# Designing a minibinder for an XRE family transcriptional regulator from Paenibacillus

Target sequence: MTRIQFRLVEARKKNGLTPNQVSEATGIDMRTLSGLEKGVLRPDPEKLSKLAKLYEVSVDWLRGHINNPKTTLSEDEKAAANAITSYDLAAFLEQPFEHNGKPLNREAKKKLYVMAQLLLDQDD

Starting binder: DDFEELYAKVVTGEASEEELKEFFRKLAKEPYGKAFLRIFIYILDMKGSHNEKIRKALEEVLEEAN

Structure prediction before any mutation:
């Protein structure tokens, strides 16, 4: 069961924004915002992206897929996460994983992958 | 240094909450470390992790690093 309407209200209030301020910032009209927050309307991807950017939360959090609203990952970082959960070391090693223009070397990637798997095993 | 000792405790599940935070703080000082911590907390959120000690330590360190 989606919790989008509840998370939309929570994120707006946490940012100290009125519905009118959200409407002006995103271009989403007030009736649509009200319907989204009441759960009568479902946001399309474009509206959800605008709201996520304004509220400084991830789209995945708004949709209820994760519990941390501040988790925002790049496509490369998402691919790395998927490689870890899929137990696919080769896919993980293929991720560019760059910082400050310097790629993380292969041995460091292996160590990160192993650490991630060991920490996940503790959650069983 | 202390990093290798902390690593051994962390991966064996023997680290205290404070030792976990210390380990993650040291990792976060590396250029790749903050990215890894963000990736890992995303995985925990996606799986609905129940290891609250690890999640709490990660959240605290990521918040400090901002």
């Amino acid at each position: 069961m989606t919790r989008i309407q509840f998370r939309l209200v929570e994120a707006r209030k946490k940012n100290g924004l009125t519905p009118n301020q959200v409407s002006e910032a995103t271009g989403i009209d007030m009736r649509t915002l009200s319907g989204l927050e009441k759960g009568v309307l479902r946001p399309d991807p474009e509206k959800l992206s605008k709201l996520a950017k304004l509220y400084e939360v991830s789209v995945d959090w708004l949709r209820g897929h994760i519990n941390n609203p501040k988790t925002t990952l790049s496509e490369d970082e998402k691919a790395a996460a998927n490689a870890i959960t899929s137990y696919d070391l080769a896919a993980f090693l293929e991720q560019p994983f760059e910082h400050n223009g310097k790629p993380l070397n292969r041995e460091a990637k292996k160590k990160l992958y192993v650490m991630a798997q060991l920490l996940l095993d503790q959650d069983d | 240094d202390d990093f290798e000792e902390l690593y051994a405790k962390v991966v064996t599940g023997e680290a205290s909450e404070e030792e976990l935070k210390e380990f993650f703080r040291k990792l976060a000082k590396e250029p790749y470390g903050k990215a890894f911590l963000r990736i890992f907390i995303y995985i925990l959120d996606m799986k609905g992790s129940h290891n609250e000690k690890i999640r709490k330590a990660l959240e605290e360190v990521l918040e400090e690093a901002n």

Every structure and outcome here is a model's prediction, not an experimental measurement.

## Binder helix 3 and its flanking loops

Step 1. Do the binder mutations P31S and D45Y help or harm binding?

Result: Neither, really, by prediction, so the starting design stays the running best. S31 gives up the proline's packing against target H99. Y45, in helix 3, still rests on target N67 and N68 but loses the hydrogen bond to the N68 backbone. New contacts from binder helix 1 may offset these losses.

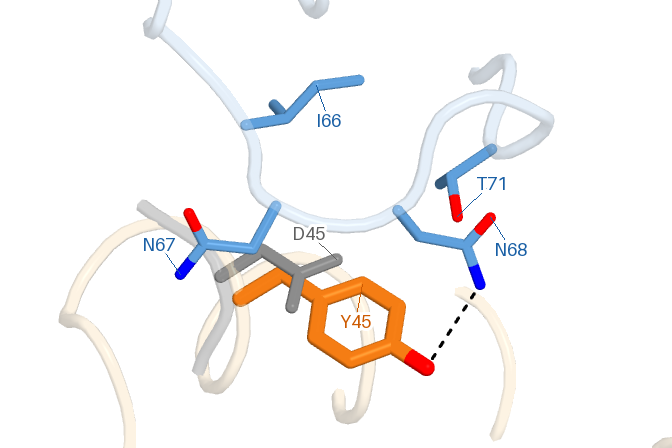
D45Y beside target I66, N67, N68 and T71, with the old side chain gray, the new one orange and target residues blue. The close-ups each come from a single predicted structure, whose polar contacts are dashed; some don't hold up in repeat predictions, and the text doesn't count them.

Step 2. Where does the variant with F36V, I41P and Y42P land relative to the running best?

Result: Far below it, with no reliable predicted complex. Beforehand, binder F36 lies against target L112, M115 and A116, and binder Y42 against target I66, T71, L73 and A81. Proline cannot donate a backbone hydrogen bond, so two in a row probably disrupt helix 3.

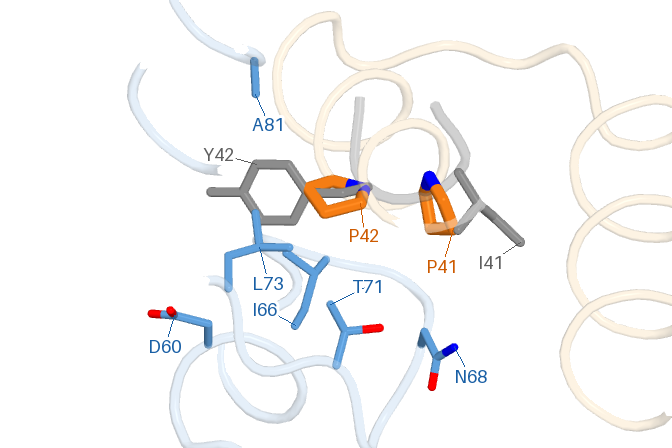
Y42P and I41P near target I66, N68, T71, L73 and A81.

Step 3. What's the verdict on Y32S, F36Q and R38I?

Result: Unfavourable, with much weaker predicted binding and no dependable placement on the target. Polar side chains replace the rings covering target L104, L112, M115 and A116, and isoleucine cannot reproduce arginine's salt bridge to target E77. Any of these helix 3 changes could be responsible.

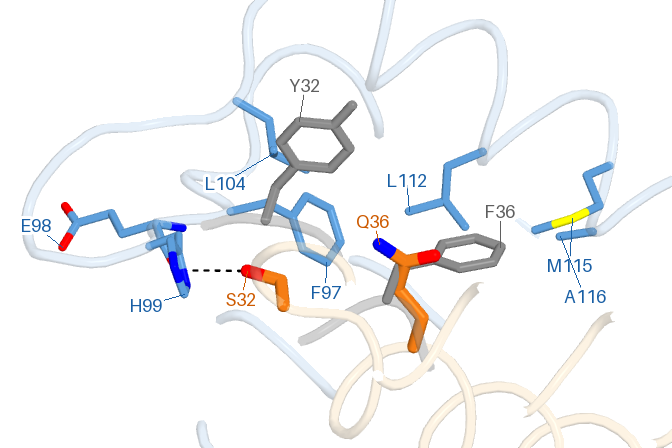
F36Q and Y32S near target F97, L104, L112, M115 and A116.

Step 4. Is the variant with R38K and K47P a weaker or stronger partner for the target?

Result: Stronger, the prediction suggests, and it becomes the running best. K38 keeps the salt bridge to target E77, while adding packing against target L73 and a hydrogen bond to the target's T72 backbone. In the loop after helix 3, P47 meets target H65, whereas lysine only grazed target L120. Binder Y42 also gains a hydrogen bond to target D60. Either mutation could supply the benefit.

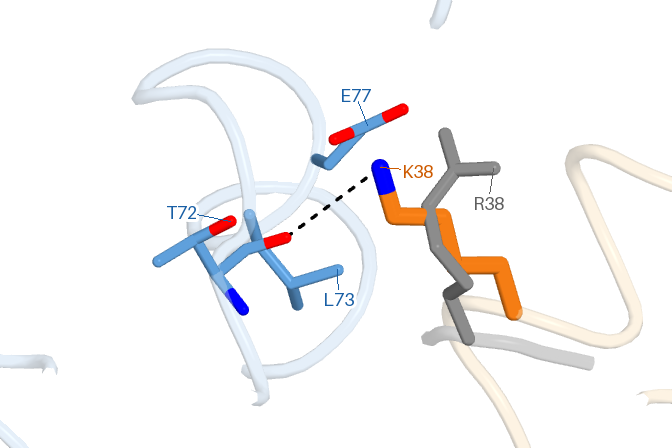
R38K beside target T72, L73 and E77.

## Around target L120 and the I66 loop

Step 5. If V11L, K38I and F40Y went into the binder, would the complex be more or less stable?

Result: Much less stable, as modelled. L11 preserves valine's contacts in helix 1, and Y40 keeps phenylalanine's packing while adding a hydrogen bond to the backbone of target L120. I38, however, loses the links to target E77 and T72. The missing salt bridge is a plausible cause, though burying a hydroxyl at position 40 may also cost something.

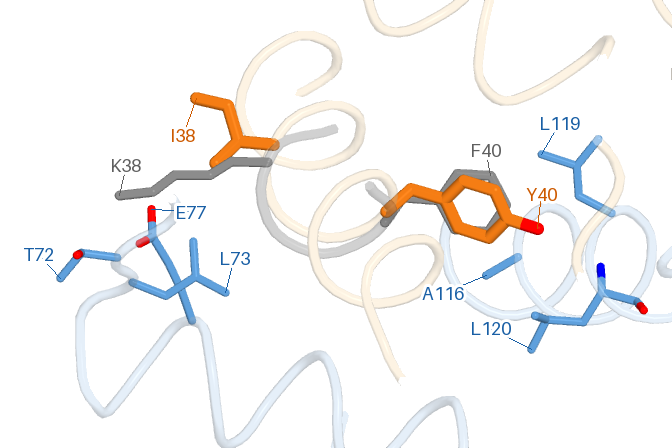
F40Y and K38I with target L73, E77, A116, L119 and L120.

Step 6. Do F40L, I41Q and E52K help or harm binding?

Result: They help predicted binding, and all three join R38K and K47P in the running best. L40 retains target A116 and L120 but lets go of L119, and binder L44 now reaches L120 too. Position 41 has no lasting target contact before or after. K52, in helix 4, keeps its backbone hydrogen bond to target D124 and adds packing there. Leucine may fit more comfortably, and lysine should suit the target's acidic tail, but their contributions cannot be separated.

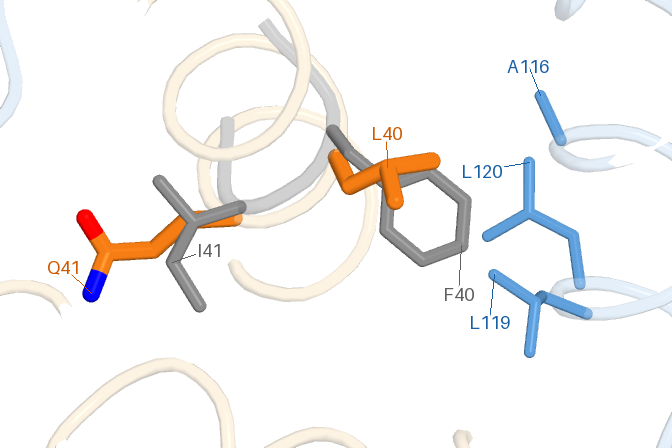
F40L and I41Q with target A116, L119 and L120.

Step 7. Where does the variant with L44M and D45V land relative to the running best?

Result: Below it in predicted binding. M44 touches target L120 as leucine did. V45 stays against target I66 but loses aspartate's hydrogen bond to target T71 and its backbone pairing with target N67. Binder Y42 also loses its bond to target D60, suggesting that the polar network around this loop loosens.

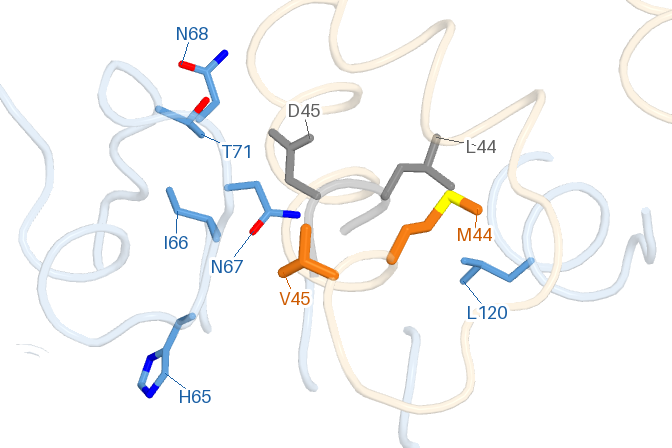
D45V and L44M with target I66, N67, T71 and L120.

Step 8. What's the verdict on V10F, K52N and I54N?

Result: Unfavourable, with weaker binding expected. F10 in helix 1 gains packing against target M115, L118 and L119, but binder positions 10 and 11 lose their backbone hydrogen bonds to target Q122. N52 loses the backbone bond to target D124, and N54 trades packing on target L119 and Q122 for hydrogen bonds. The new contacts apparently do not repay the losses.

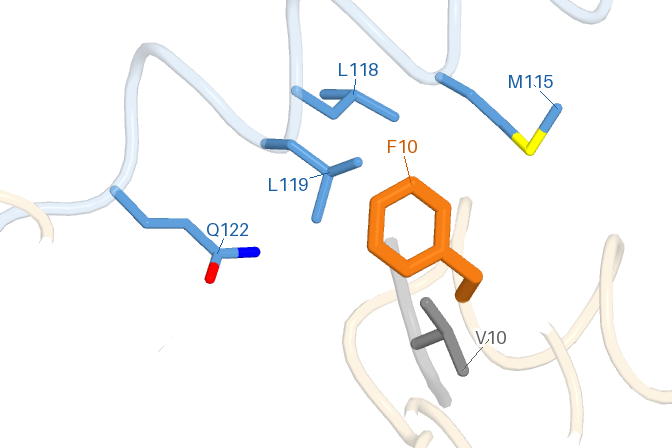
V10F beside target M115, L118, L119 and Q122.

Step 9. Is the variant with F36V and Y42P a weaker or stronger partner?

Result: Far weaker, by prediction, and no trustworthy bound arrangement emerges. This echoes step 2 without I41P, so the remaining pair is damaging enough. It removes the ring facing target L112 and M115 along with the tyrosine bonded to target D60, and the proline probably distorts helix 3.

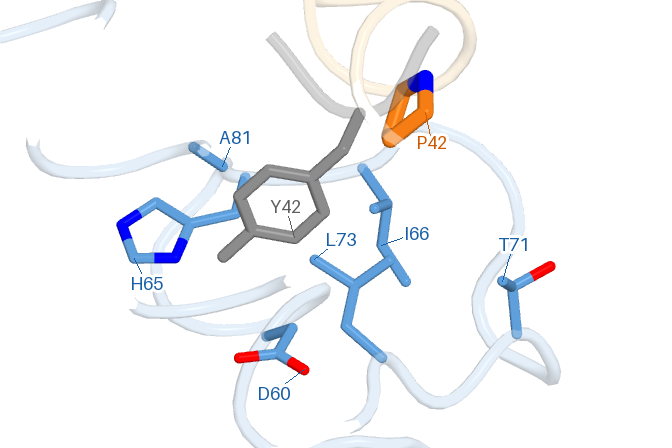
Y42P among target D60, H65, I66, T71, L73 and A81.

Step 10. With V11S, L40I and H50M in the binder, would the complex be more or less stable?

Result: Less stable, as computed. S11 loses valine's packing on target L118 and the backbone bond to target Q122. I40 keeps target A116 but no longer reaches L120, perhaps because isoleucine branches closer to the backbone. Loop residue M50, like the histidine before it, only skims target D124.

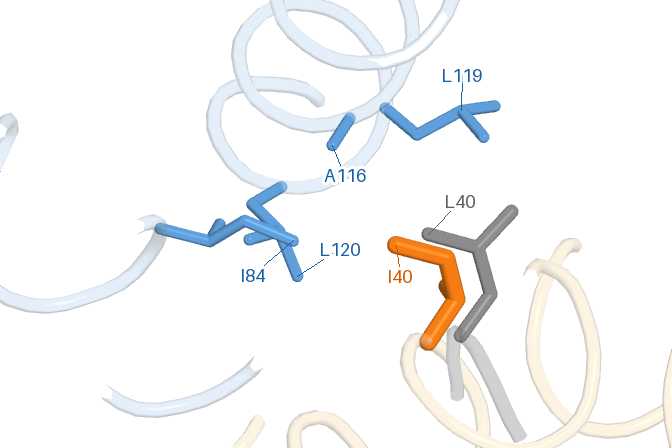
L40I near target I84, A116, L119 and L120.

## Around target H99, M115 and the tail

Step 11. Do G13A, F23I and E30D help or harm binding?

Result: They harm it greatly, according to the prediction. I23 in helix 2 loses the ring's contact with target M115, and the shorter D30 loses glutamate's hydrogen bond to target H99. Position 13 has little contact either way, but replacing a loop glycine could strain the binder's own fold.

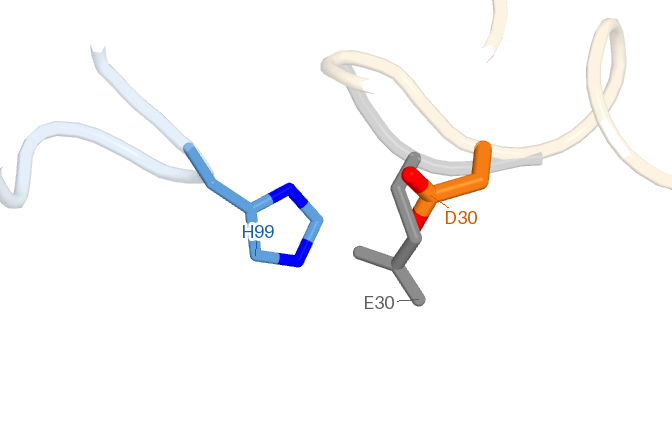
E30D beside target H99.

Step 12. Where does the variant with Y7E and E30H land relative to the running best?

Result: On par in predicted binding, so it is not carried forward. E7 in helix 1 lies against target M115 as tyrosine did, while H30 gives up the hydrogen bond to target H99. That bond therefore seems dispensable, which shifts suspicion in step 11 toward F23I or G13A.

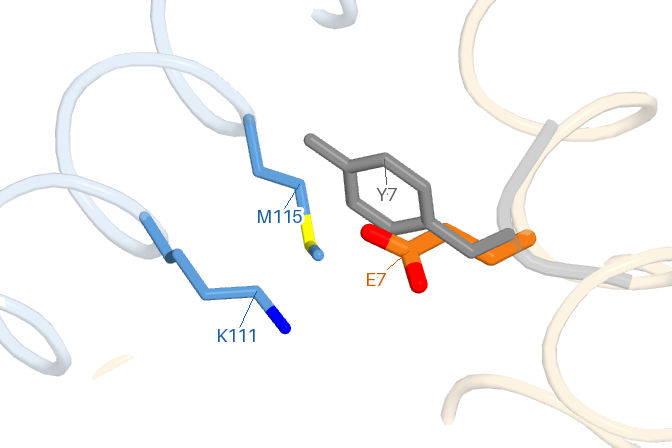
Y7E near target K111 and M115.

Step 13. What's the verdict on Y32G, G33S and K38R?

Result: Strongly unfavourable for modelled binding. G32 has no side chain to replace the tyrosine's packing across target F97, E98, H99 and L104. S33 adds only a faint touch on target L112, and R38 keeps the salt bridge to target E77 but loses L73. Since the starting design accommodates R38, the missing ring is the likelier main cause.

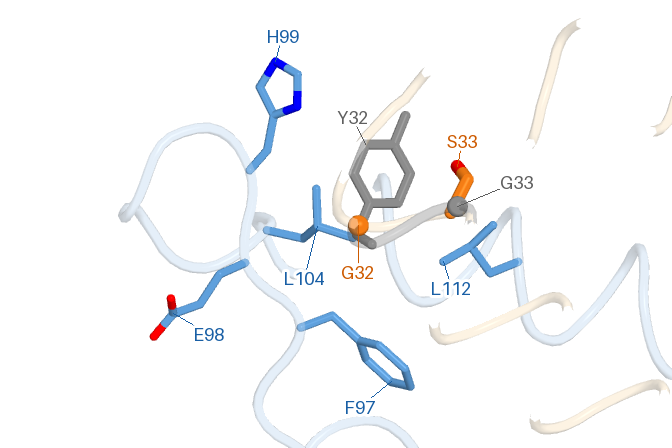
Y32G and G33S near target F97, E98, H99, L104 and L112.

Step 14. Is the variant with L27V, L40H and N51Q a weaker or stronger partner?

Result: Much weaker, it appears from the model. V27 in helix 2 falls short of target M115. H40 reaches target A116, L119 and L120, but puts a polar ring on a greasy surface, probably at a cost in shedding water. Loop residue Q51 shifts from target D123 and D124 to L119, L120 and Q122. New hydrogen bonds from binder Y32 do not rescue the variant.

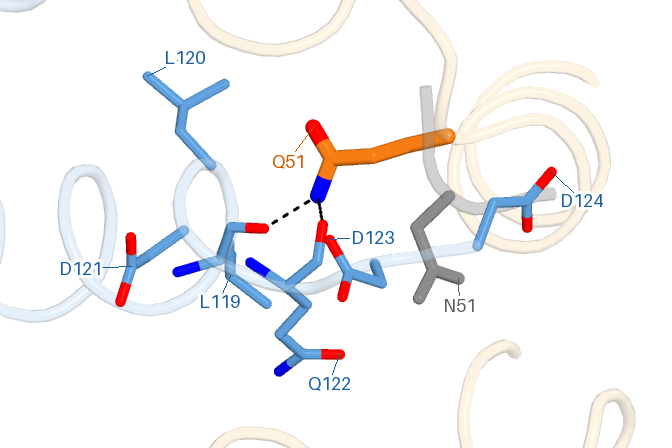
N51Q beside the target stretch from L119 to D124.

## Around target A81 and F97

Step 15. If F36A and I39M went into the binder, would the complex be more or less stable?

Result: Far less stable, by prediction. A36 holds on to target L112 but loses M115 and A116. M39 leaves target E77, keeps A80, A81 and F97, and extends to I84 and F92. The gap left by the ring plausibly outweighs that extra reach, although methionine may itself fit poorly.

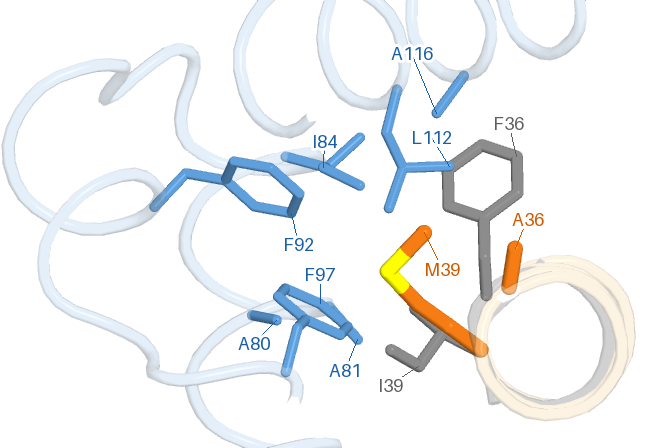
I39M and F36A with target A81, I84, F92, F97, L112 and A116.

Step 16. Do V10I and I39H help or harm binding?

Result: They harm predicted binding severely. I10 keeps its backbone bond to target Q122 and adds packing on M115 and L119, though binder V11 loses its own bond to Q122. H39 loses target A81, and neighbouring binder K38 comes away from target L73. A flat, polar ring probably suits this largely nonpolar site less well than isoleucine.

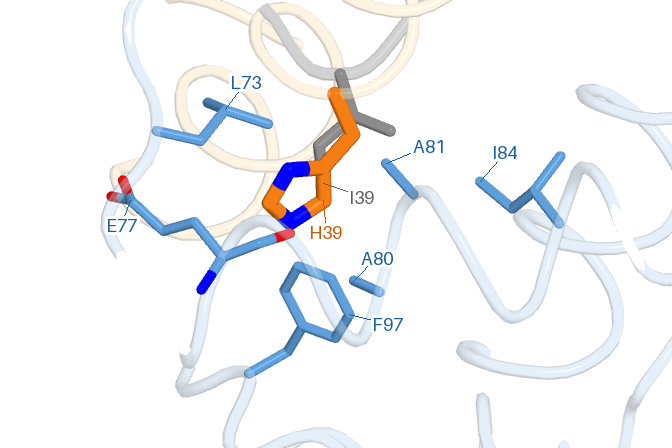
I39H among target L73, E77, A80, A81, I84 and F97.

Step 17. Where does the variant with I39N, D45V and M46R land relative to the running best?

Result: Far below it, as computed. N39 only brushes target E77, A80, A81 and F97, where isoleucine sat snugly. V45 again loses the bonds to target N67 and T71. R46 gives a loosely engaged loop position a hydrogen bond to target N82. The drop exceeds that of step 7, which also includes D45V, so lost packing at position 39 probably contributes.

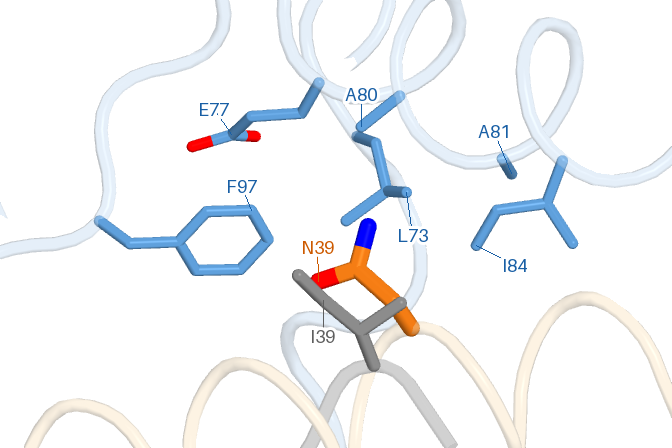
I39N near target E77, A80, A81 and F97.

Step 18. What's the verdict on G13H and I39V?

Result: Unfavourable, with weaker predicted binding. V39, one carbon smaller than isoleucine, keeps target E77, A80 and A81 but misses F97. H13 gains packing and a hydrogen bond at target Q122, while binder V11 loses its bond there. Both the shorter reach and the replaced glycine may matter.

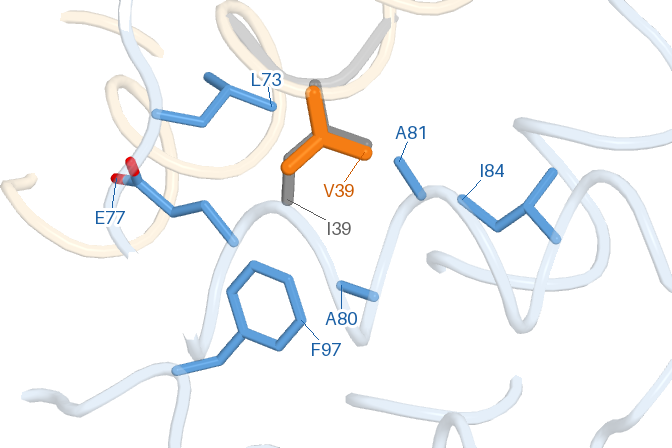
I39V near target E77, A80, A81 and F97.

## The whole interface

The overall best is the design from step 6, carrying R38K, F40L, I41Q, K47P and E52K. It is predicted to bind far better than the start, with a confidently modelled interface.

Final binder: DDFEELYAKVVTGEASEEELKEFFRKLAKEPYGKAFLKILQYILDMPGSHNKKIRKALEEVLEEAN

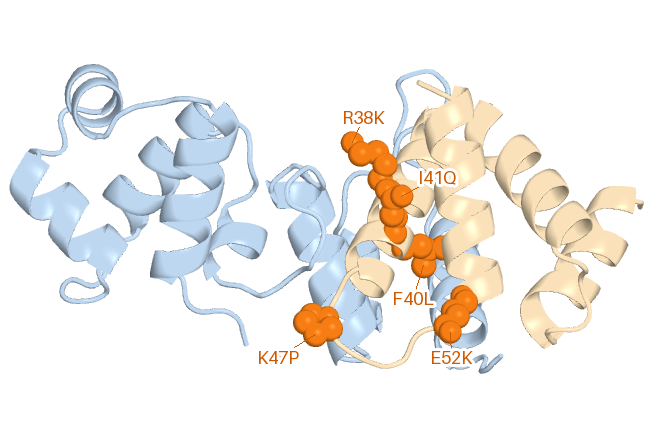
The final complex, with the target pale blue, the binder pale orange and side chains that differ from the start as orange spheres.

The predictions favour an intact binder helix 3 with a well-fitted nonpolar face, although the grouped mutations make each position's preference an inference. Aromatic rings suit position 32 against target F97 and L104, position 36 against target L112, M115 and A116, and position 42, where tyrosine also bonds to target D60. Designs fare best with isoleucine at 39, spanning target A81 and F97, and leucine at 40, joining binder I43 and L44 on target L120.

Around that core, the favoured design has lysine at 38 for target E77, aspartate at 45 for target T71, proline at 47 against target H65 and lysine at 52 beside target D124. Nonpolar binder residues V11, F23, L27 and I54 cover target M115, L118 and L119, while binder positions 7, 30 and 31 appear more tolerant.

The predictions argue against prolines in the middle of helix 3, small side chains at 32 or 36, polar ones at 39 or 40, valine at 45, and removing the positive charge at 38. Extra contacts at the edges do not appear to make up for a poorer fit in the core.